# Side-chain replacements in a minibinder designed against RsfS

Target, the ribosomal silencing factor RsfS from Peptoclostridium: MNDEIRSLVKTIYESIDDKLGEDIKILNLSGLSPIADYFVIATAGSDRQAKAIVKEIEDNLAKRGVFARGREGLASAAWILLDFGDIIVHIFKGEERKFYDLERIWKDAKDEKIENL

Starting minibinder, 80 residues: MGDLVIKQVKELIKLAKIRPPETALYLAELAAKAAKKFLRKKRKTHKFSKKDEKEFKESMKEFDELIKEIKKLIKELKSQ

Structure prediction before any mutation:
Amino acid sequence: MNDEIRSLVKTIYESIDDKLGEDIKILNLSGLSPIADYFVIATAGSDRQAKAIVKEIEDNLAKRGVFARGREGLASAAWILLDFGDIIVHIFKGEERKFYDLERIWKDAKDEKIENL
Amino acid sequence: MGDLVIKQVKELIKLAKIRPPETALYLAELAAKAAKKFLRKKRKTHKFSKKDEKEFKESMKEFDELIKEIKKLIKELKSQ
Repeated sequence: MNDEIRSLVKTIYESIDDKLGEDIKILNLSGLSPIADYFVIATAGSDRQAKAIVKEIEDNLAKRGVFARGREGLASAAWILLDFGDIIVHIFKGEERKFYDLERIWKDAKDEKIENL
Repeated sequence: MGDLVIKQVKELIKLAKIRPPETALYLAELAAKAAKKFLRKKRKTHKFSKKDEKEFKESMKEFDELIKEIKKLIKELKSQ
């Protein structure tokens, strides 16, 4: 069991929740995909809220010495991706989340509950 | 596992052609590259049969073709 990665997922979840991100999903990809151990997926109601969520996540992870290896989608804020290696965070506007439906594409991933982390 | 990742990458490419956010293509490329790295590591750490070697080569070729397509699409989006 990798407690550090699980603790980071918890911090990310709390950061999103603190900024009122909606419909937060945690997909456990361990054993299913080499891309990451977890996806954390959430919905933001506006560009400004999406950027505030991203800032909160990065600030809190930076306090623990963890930095994104890559970022994508910040300009449009329709779908922002933060690549922390073992964890990939996805902040969507509702339209984009429904269209891409990552939960369907990774449908074999376990829907992880925050209380189990 | 290679076949599943190929399907996921192809689905992201398909959706990106309809509604082309660079993020979908970024994720598709990340998935393909991670799969290649995983397969190379598996080949180094496990005994591969002749069938395993053939499947490895075919998967690597498929991922290379997908990555090439993704990079072309990213370039096209940036030139708009």

The site on the target was a largely hydrophobic surface formed by a sheet (Trp79, Leu81, His90), a helical stretch and its adjoining loop (Phe99, Tyr100, Ile105, Trp106), and a second loop (Pro34, Ile35). Charged residues, mostly acidic, bordered it. In the starting design, binder helix 1 lay along the helical stretch, helix 2 crossed the sheet toward target Pro34, and the connecting loop met target Glu95 and Glu96.

All structures and effects on binding were computational predictions rather than measurements. Each trial was made on, and compared with, the best design at that point, termed the parent. Replacements always refer to the binder and were carried forward only where stated.

## Helix 1, the connecting loop and their neighbours

In trial 1, Leu12Glu greatly diminished predicted binding. Leu12, in helix 1, had rested against target Ile105, whereas the glutamate only grazed target Trp79, Leu102, Ile105 and Trp106. Binder Gln8 also lost its hydrogen bond to target Trp106, and Glu11 its salt bridge to target Arg104. A carboxylate was probably costly to accommodate in such nonpolar surroundings.

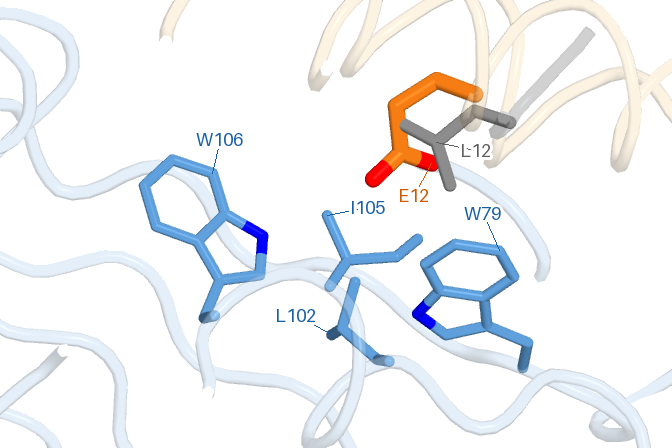
Leu12Glu, with the old side chain in gray, the new one in orange, and target Trp79, Leu102, Ile105 and Trp106 in blue. Here and below, any dashes link polar atoms that lie close in one sampled model; some don't hold up in repeat predictions, and the text doesn't count them.

For Arg19Lys, in trial 2, the binding prediction was essentially unchanged from the parent. Lysine reproduced the contacts of the loop arginine: salt bridges with target Glu95 and Glu96, packing against Glu96 and Phe99, and a backbone hydrogen bond to Tyr100. Either long, cationic side chain appeared to suit this acidic patch.

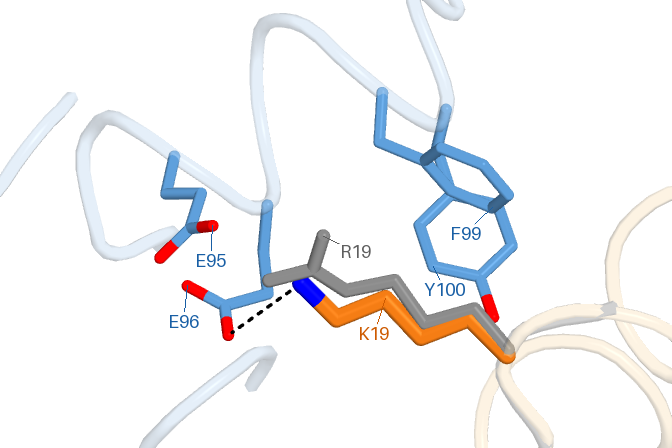
Arg19Lys beside target Glu95, Glu96, Phe99 and Tyr100.

The modelled grip of Gln8Trp + Ala34Trp + Phe38Ile (trial 3) was much looser than before. Trp8 reached target Ile35 and Phe39 but gave up the hydrogen bond to Trp106, and binder Leu12 lost contact with target Ile105. Both helix 2 positions kept their partners. The added bulk may have disturbed the fit, although no replacement was tested alone.

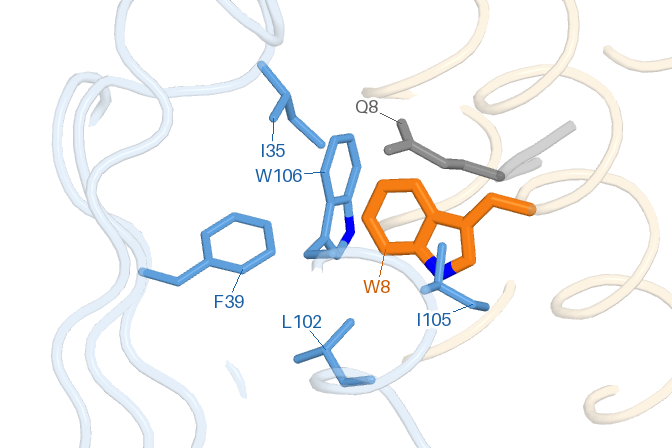
Gln8Trp among target Ile35, Phe39, Leu102, Ile105 and Trp106.

In trial 4, Glu11His + Glu22Gly + Tyr26Phe gave a computed association about as strong as the parent's. His11 lacked the salt bridge to target Arg104, Gly22 removed a like charge near target Glu72, and Phe26 preserved the tyrosine's packing. Binder Gln8 again lost its hydrogen bond. Either these polar contacts mattered little, or reduced repulsion offset their loss.

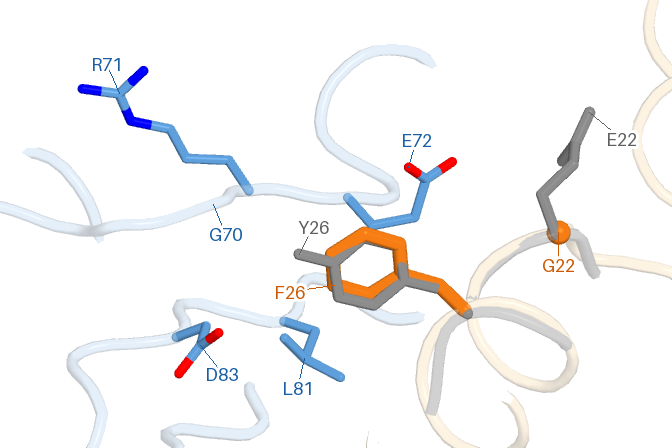
Tyr26Phe and Glu22Gly near target Glu72, Leu81 and Asp83.

Met1Phe + Leu15Glu + Tyr26Phe (trial 5) was expected to bind far more weakly than the parent. Phe1 stayed beside target Pro34, and Phe26 kept its contacts. Leu15 had lain against target Phe99 and Tyr100, but Glu15 retained only Tyr100. A charge on this aromatic patch was a plausible cause, though it was not isolated.

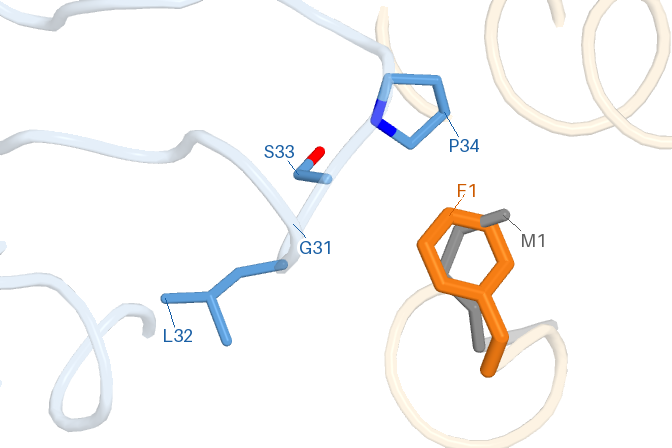
Met1Phe beside target Gly31, Leu32, Ser33 and Pro34.

Against the parent, Leu15Val (trial 6) was predicted to be the weaker binder. Valine still touched target Tyr100 but no longer reached Phe99. Hydrophobicity alone thus seemed insufficient at this helix 1 position, where the longer leucine spanned both rings.

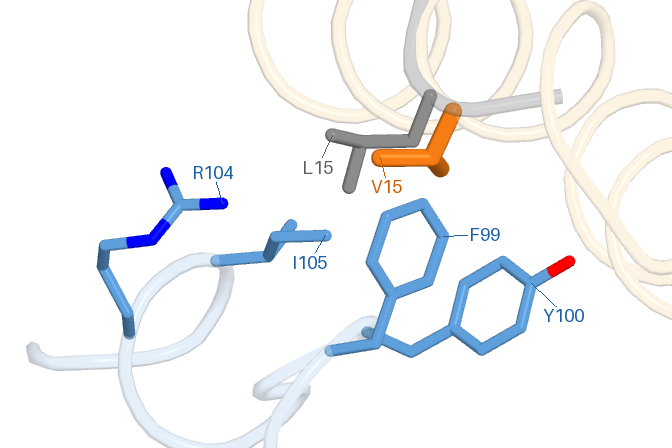
Leu15Val with target Phe99, Tyr100, Arg104 and Ile105.

In trial 7, Arg19Gln diminished computed binding. The backbone hydrogen bond to target Tyr100 survived, but both salt bridges and the packing against target Glu96 and Phe99 disappeared. Although contacts also shifted elsewhere, comparison with lysine suggested that the positive charge was useful.

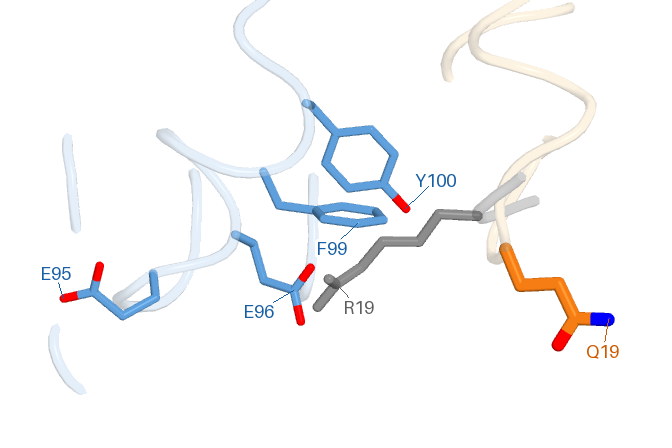
Arg19Gln beside target Glu95, Glu96, Phe99 and Tyr100.

For Leu12His, in trial 8, predicted binding was greatly weakened relative to the parent. Histidine maintained contact with target Ile105 and formed a hydrogen bond to Trp106. However, binder Gln8 lost its own bond to that residue, and binder Leu15 and Ala24 parted from target Phe99 and Tyr100, respectively. Like glutamate, the polar ring apparently fitted less well than leucine.

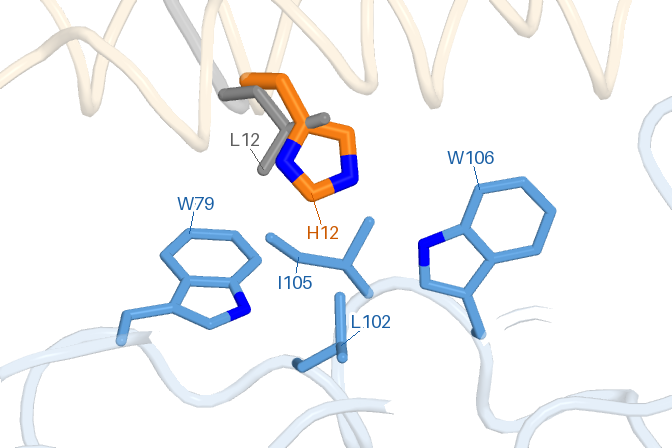
Leu12His among target Trp79, Leu102, Ile105 and Trp106.

Gln8Val + Leu15Trp + Ala16Lys (trial 9) had a much looser predicted hold on the target. Val8 kept only its packing against target Trp106, Trp15 exchanged target Phe99 for Trp79, Leu102 and Ile105, and Lys16 found no stable partner. Binder Leu12 and Ala24 lost contacts, perhaps displaced by the indole, but the three effects could not be separated.

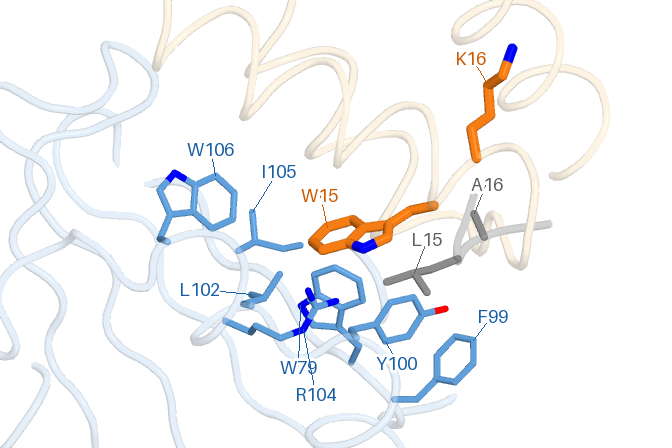
Leu15Trp and Ala16Lys near target Trp79, Phe99, Tyr100, Leu102 and Ile105.

In trial 10, Gly2Leu + Gln8Tyr + Glu11Lys gave a modelled association far weaker than the parent's. Position 2 remained without a steady contact. Tyr8 added packing against target Ile35 and Leu102 but lacked the hydrogen bond to Trp106, while Lys11 forfeited the salt bridge to target Arg104. Binder Leu12, Ile18 and Ala24 all lost packing, consistent with crowding by an aromatic residue at position 8, though not proof of it.

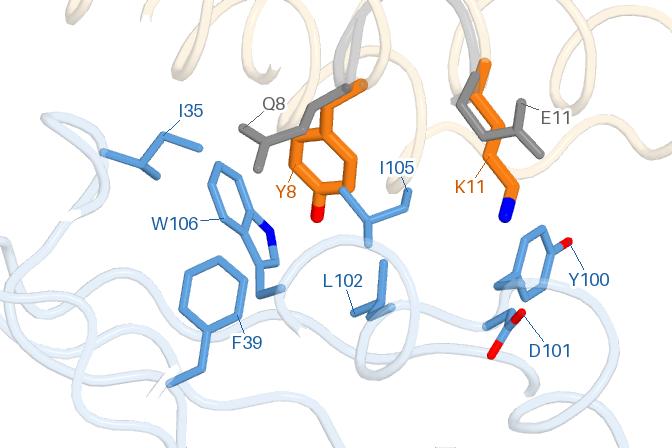
Gln8Tyr and Glu11Lys near target Ile35, Leu102, Ile105 and Trp106.

## Helix 2 and the surrounding interface

Thr23Lys (trial 11) was expected to bind much more weakly than the parent. Thr23, early in helix 2, had formed a hydrogen bond to the backbone of target Trp79 and touched Leu81. Lysine lost both and gained contact with target Gly73, without forming a salt bridge to nearby Glu72. The short hydroxyl-bearing side chain probably matched the sheet better.

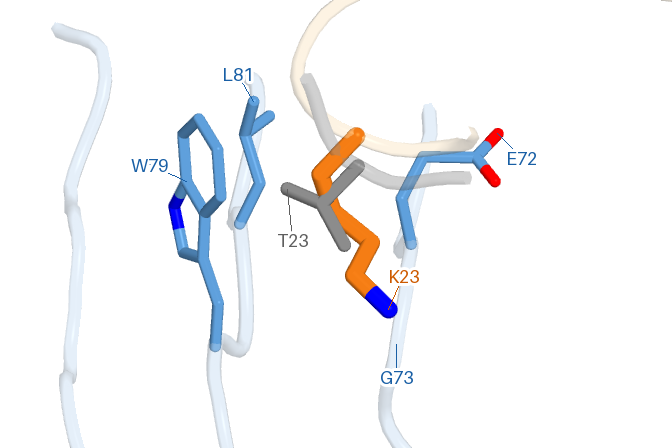
Thr23Lys against target Glu72, Gly73, Trp79 and Leu81.

Against the parent, Tyr26Lys + Leu30Lys + Ala31Leu (trial 12) was predicted to be the stronger binder. Lys26 kept contact with target Glu72 but not Leu81, and Lys30 traded packing against target Ile35 for a salt bridge with Asp83. Leu31 covered target Ile35, which alanine had scarcely reached, and also Trp106. Binder Gln8 lost its hydrogen bond to target Trp106 but was bonded to the Ile105 backbone. The gain may have come jointly from charge pairing and fuller nonpolar packing. This variant became the parent.

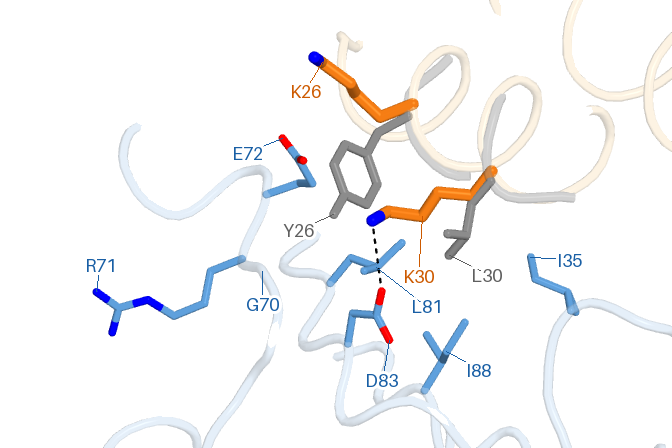
Leu30Lys and Tyr26Lys near target Ile35, Glu72, Leu81 and Asp83.

In trial 13, Gln8Phe + Leu15Ile + Arg19Ile sharply diminished predicted binding. The binder could not be placed reliably, so no new contacts could explain the result. The replacements did remove side chains that had supplied a hydrogen bond, packing against two aromatic rings, and the salt bridges to target Glu95 and Glu96.

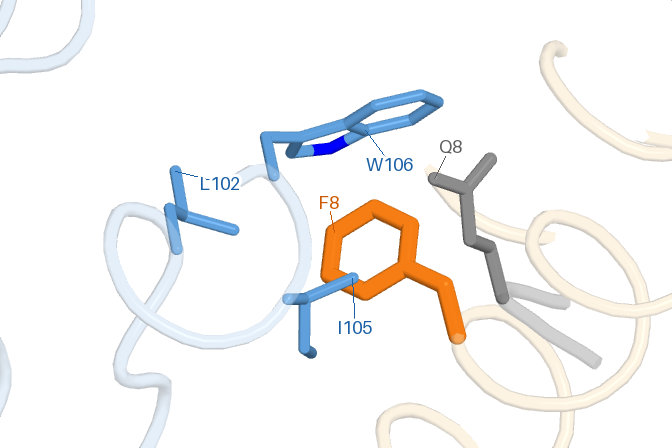
Gln8Phe with target Leu102, Ile105 and Trp106.

For Met1Val + Gln8Trp + Arg19Gln, in trial 14, computed binding fell far below the parent's. Val1 retained target Pro34 but not Ser33. Trp8 kept the hydrogen bond to the backbone of target Ile105 and extended to Leu32 and Ser33, while Gln19 again lacked the salt bridges. Binder Leu12 and Leu27 lost packing, so both added bulk and lost charge may have contributed.

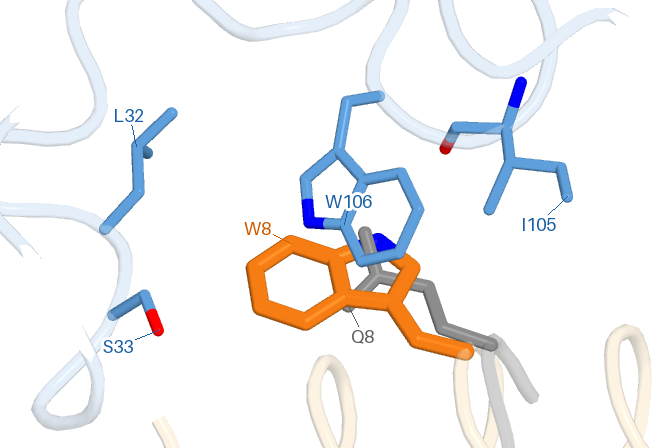
Gln8Trp beside target Leu32, Ser33, Ile105 and Trp106.

The modelled grip of Lys42Met (trial 15) was neither appreciably tighter nor looser than before. Neither side chain at this helix 2 position made lasting contact with the target, which probably explained the tolerance.

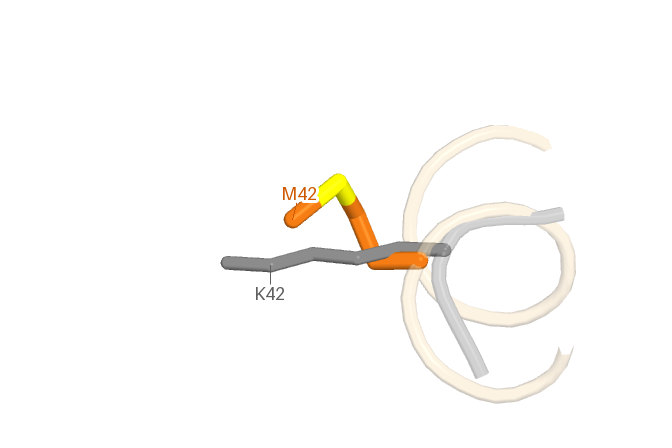
Lys42Met, with no target residue near enough to be drawn.

In trial 16, Thr23Ala + Ala24Val + Phe38Tyr gave a predicted association much weaker than the parent's. All three positions kept their packing partners, but Ala23 could not supply the hydrogen bond to the backbone of target Trp79. That loss echoed Thr23Lys, although a tight fit of Val24 against target Trp79 and Tyr100, or an effect of Tyr38, could not be excluded.

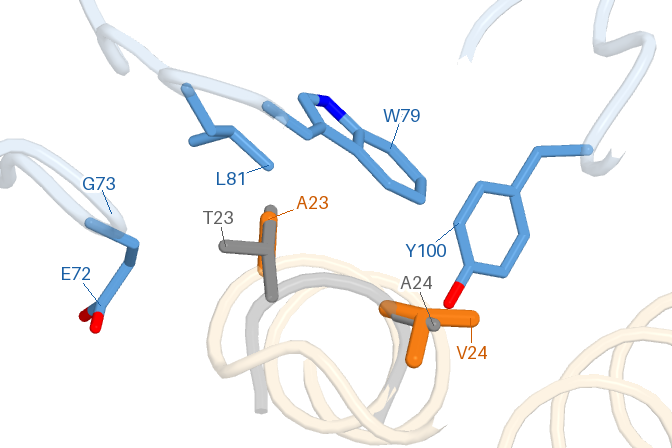
Thr23Ala and Ala24Val near target Trp79, Leu81 and Tyr100.

## The connecting loop and the polar margins

Pro21Asn (trial 17) was expected to bind more tightly than the parent. The loop proline had only rested against target Tyr100. Asparagine preserved that contact and added a hydrogen bond to target Glu96. Proline has no hydrogen-bond donor, so the new bond offered a likely explanation, though greater loop freedom may also have helped. This variant became the parent.

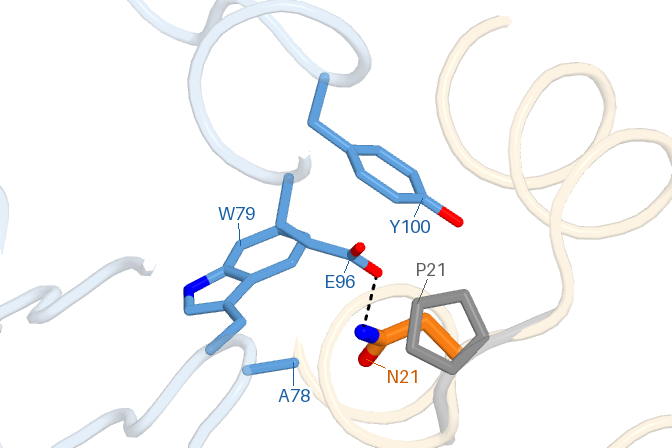
Pro21Asn with target Ala78, Trp79, Glu96 and Tyr100.

Against this parent, Leu4Lys + Lys42Gln + Ser59Asn (trial 18) was predicted to be about an equally good binder. Lys4 formed a salt bridge with target Asp108, which leucine had only brushed, while positions 42 and 59 stayed out of the interface. A peripheral ion pair may have gained little over contact with water.

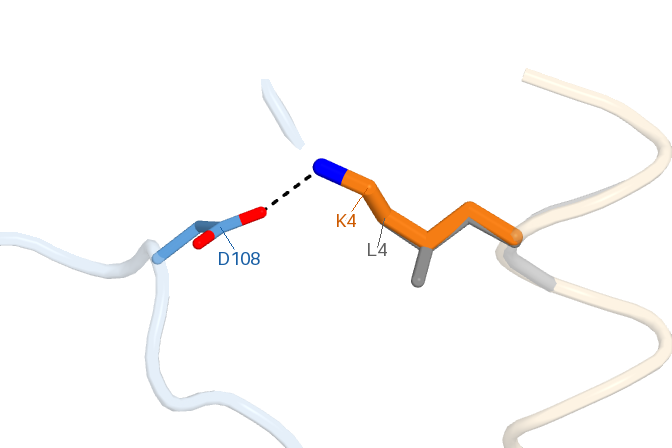
Leu4Lys beside target Asp108.

In trial 19, Gln8Asn + Glu11Asp + Ala24Gln greatly diminished modelled binding. Asn8 lost the hydrogen bond to target Ile105 and the packing against Trp106, and Asp11 no longer engaged the target steadily. Gln24 kept the alanine's partners, but binder Ile18 and Arg19 lost contacts. Shorter reach in helix 1 and extra bulk at position 24 were both possible causes.

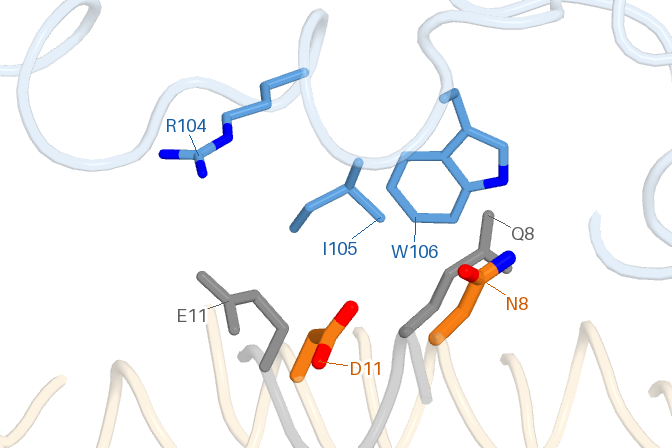
Gln8Asn and Glu11Asp near target Arg104, Ile105 and Trp106.

## The interface as a whole

The best design was that of trial 17, which carried Pro21Asn + Tyr26Lys + Leu30Lys + Ala31Leu. It was predicted to bind far better than the starting design, and its interface was modelled with confidence.

Final sequence: MGDLVIKQVKELIKLAKIRPNETALKLAEKLAKAAKKFLRKKRKTHKFSKKDEKEFKESMKEFDELIKEIKKLIKELKSQ

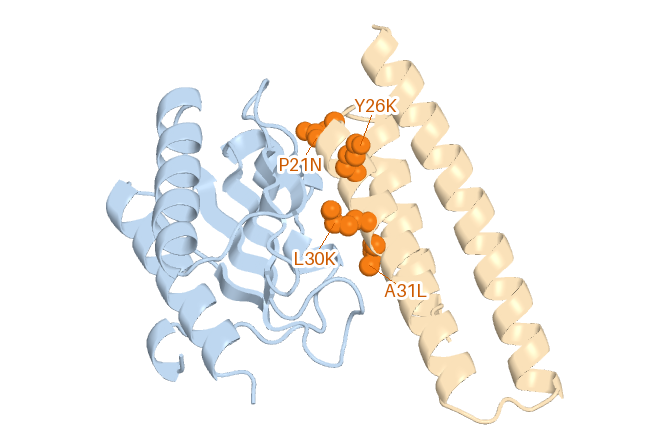
The final complex, with the target in pale blue, the binder in pale orange and the side chains that differ from the start as orange spheres.

The predictions favored a binder with an aliphatic centre: Leu12 against target Ile105, Leu15 across target Phe99 and Tyr100, and Leu27, which was never varied, over the sheet and target Trp106. Around this centre, they favored polar side chains with specific partners. These were Thr23 for the backbone of target Trp79, arginine or lysine at position 19 for target Glu95 and Glu96, and Asn21 for target Glu96. On helix 2, Lys26 and Lys30 facing target Glu72 and Asp83 were favored as a set with Leu31 against target Ile35 and Trp106.

The predictions argued against polar residues at binder position 12, a shorter side chain at 15, loss of the charge at 19 and loss of the hydrogen bond at 23. Gln8 also seemed best retained, since every variant that replaced it fared much worse, although each carried other replacements. Additional contacts were not sufficient in themselves: large aromatic residues in helix 1 reached more of the target while neighbouring packing was lost, and a variant with a new peripheral salt bridge brought no predicted gain.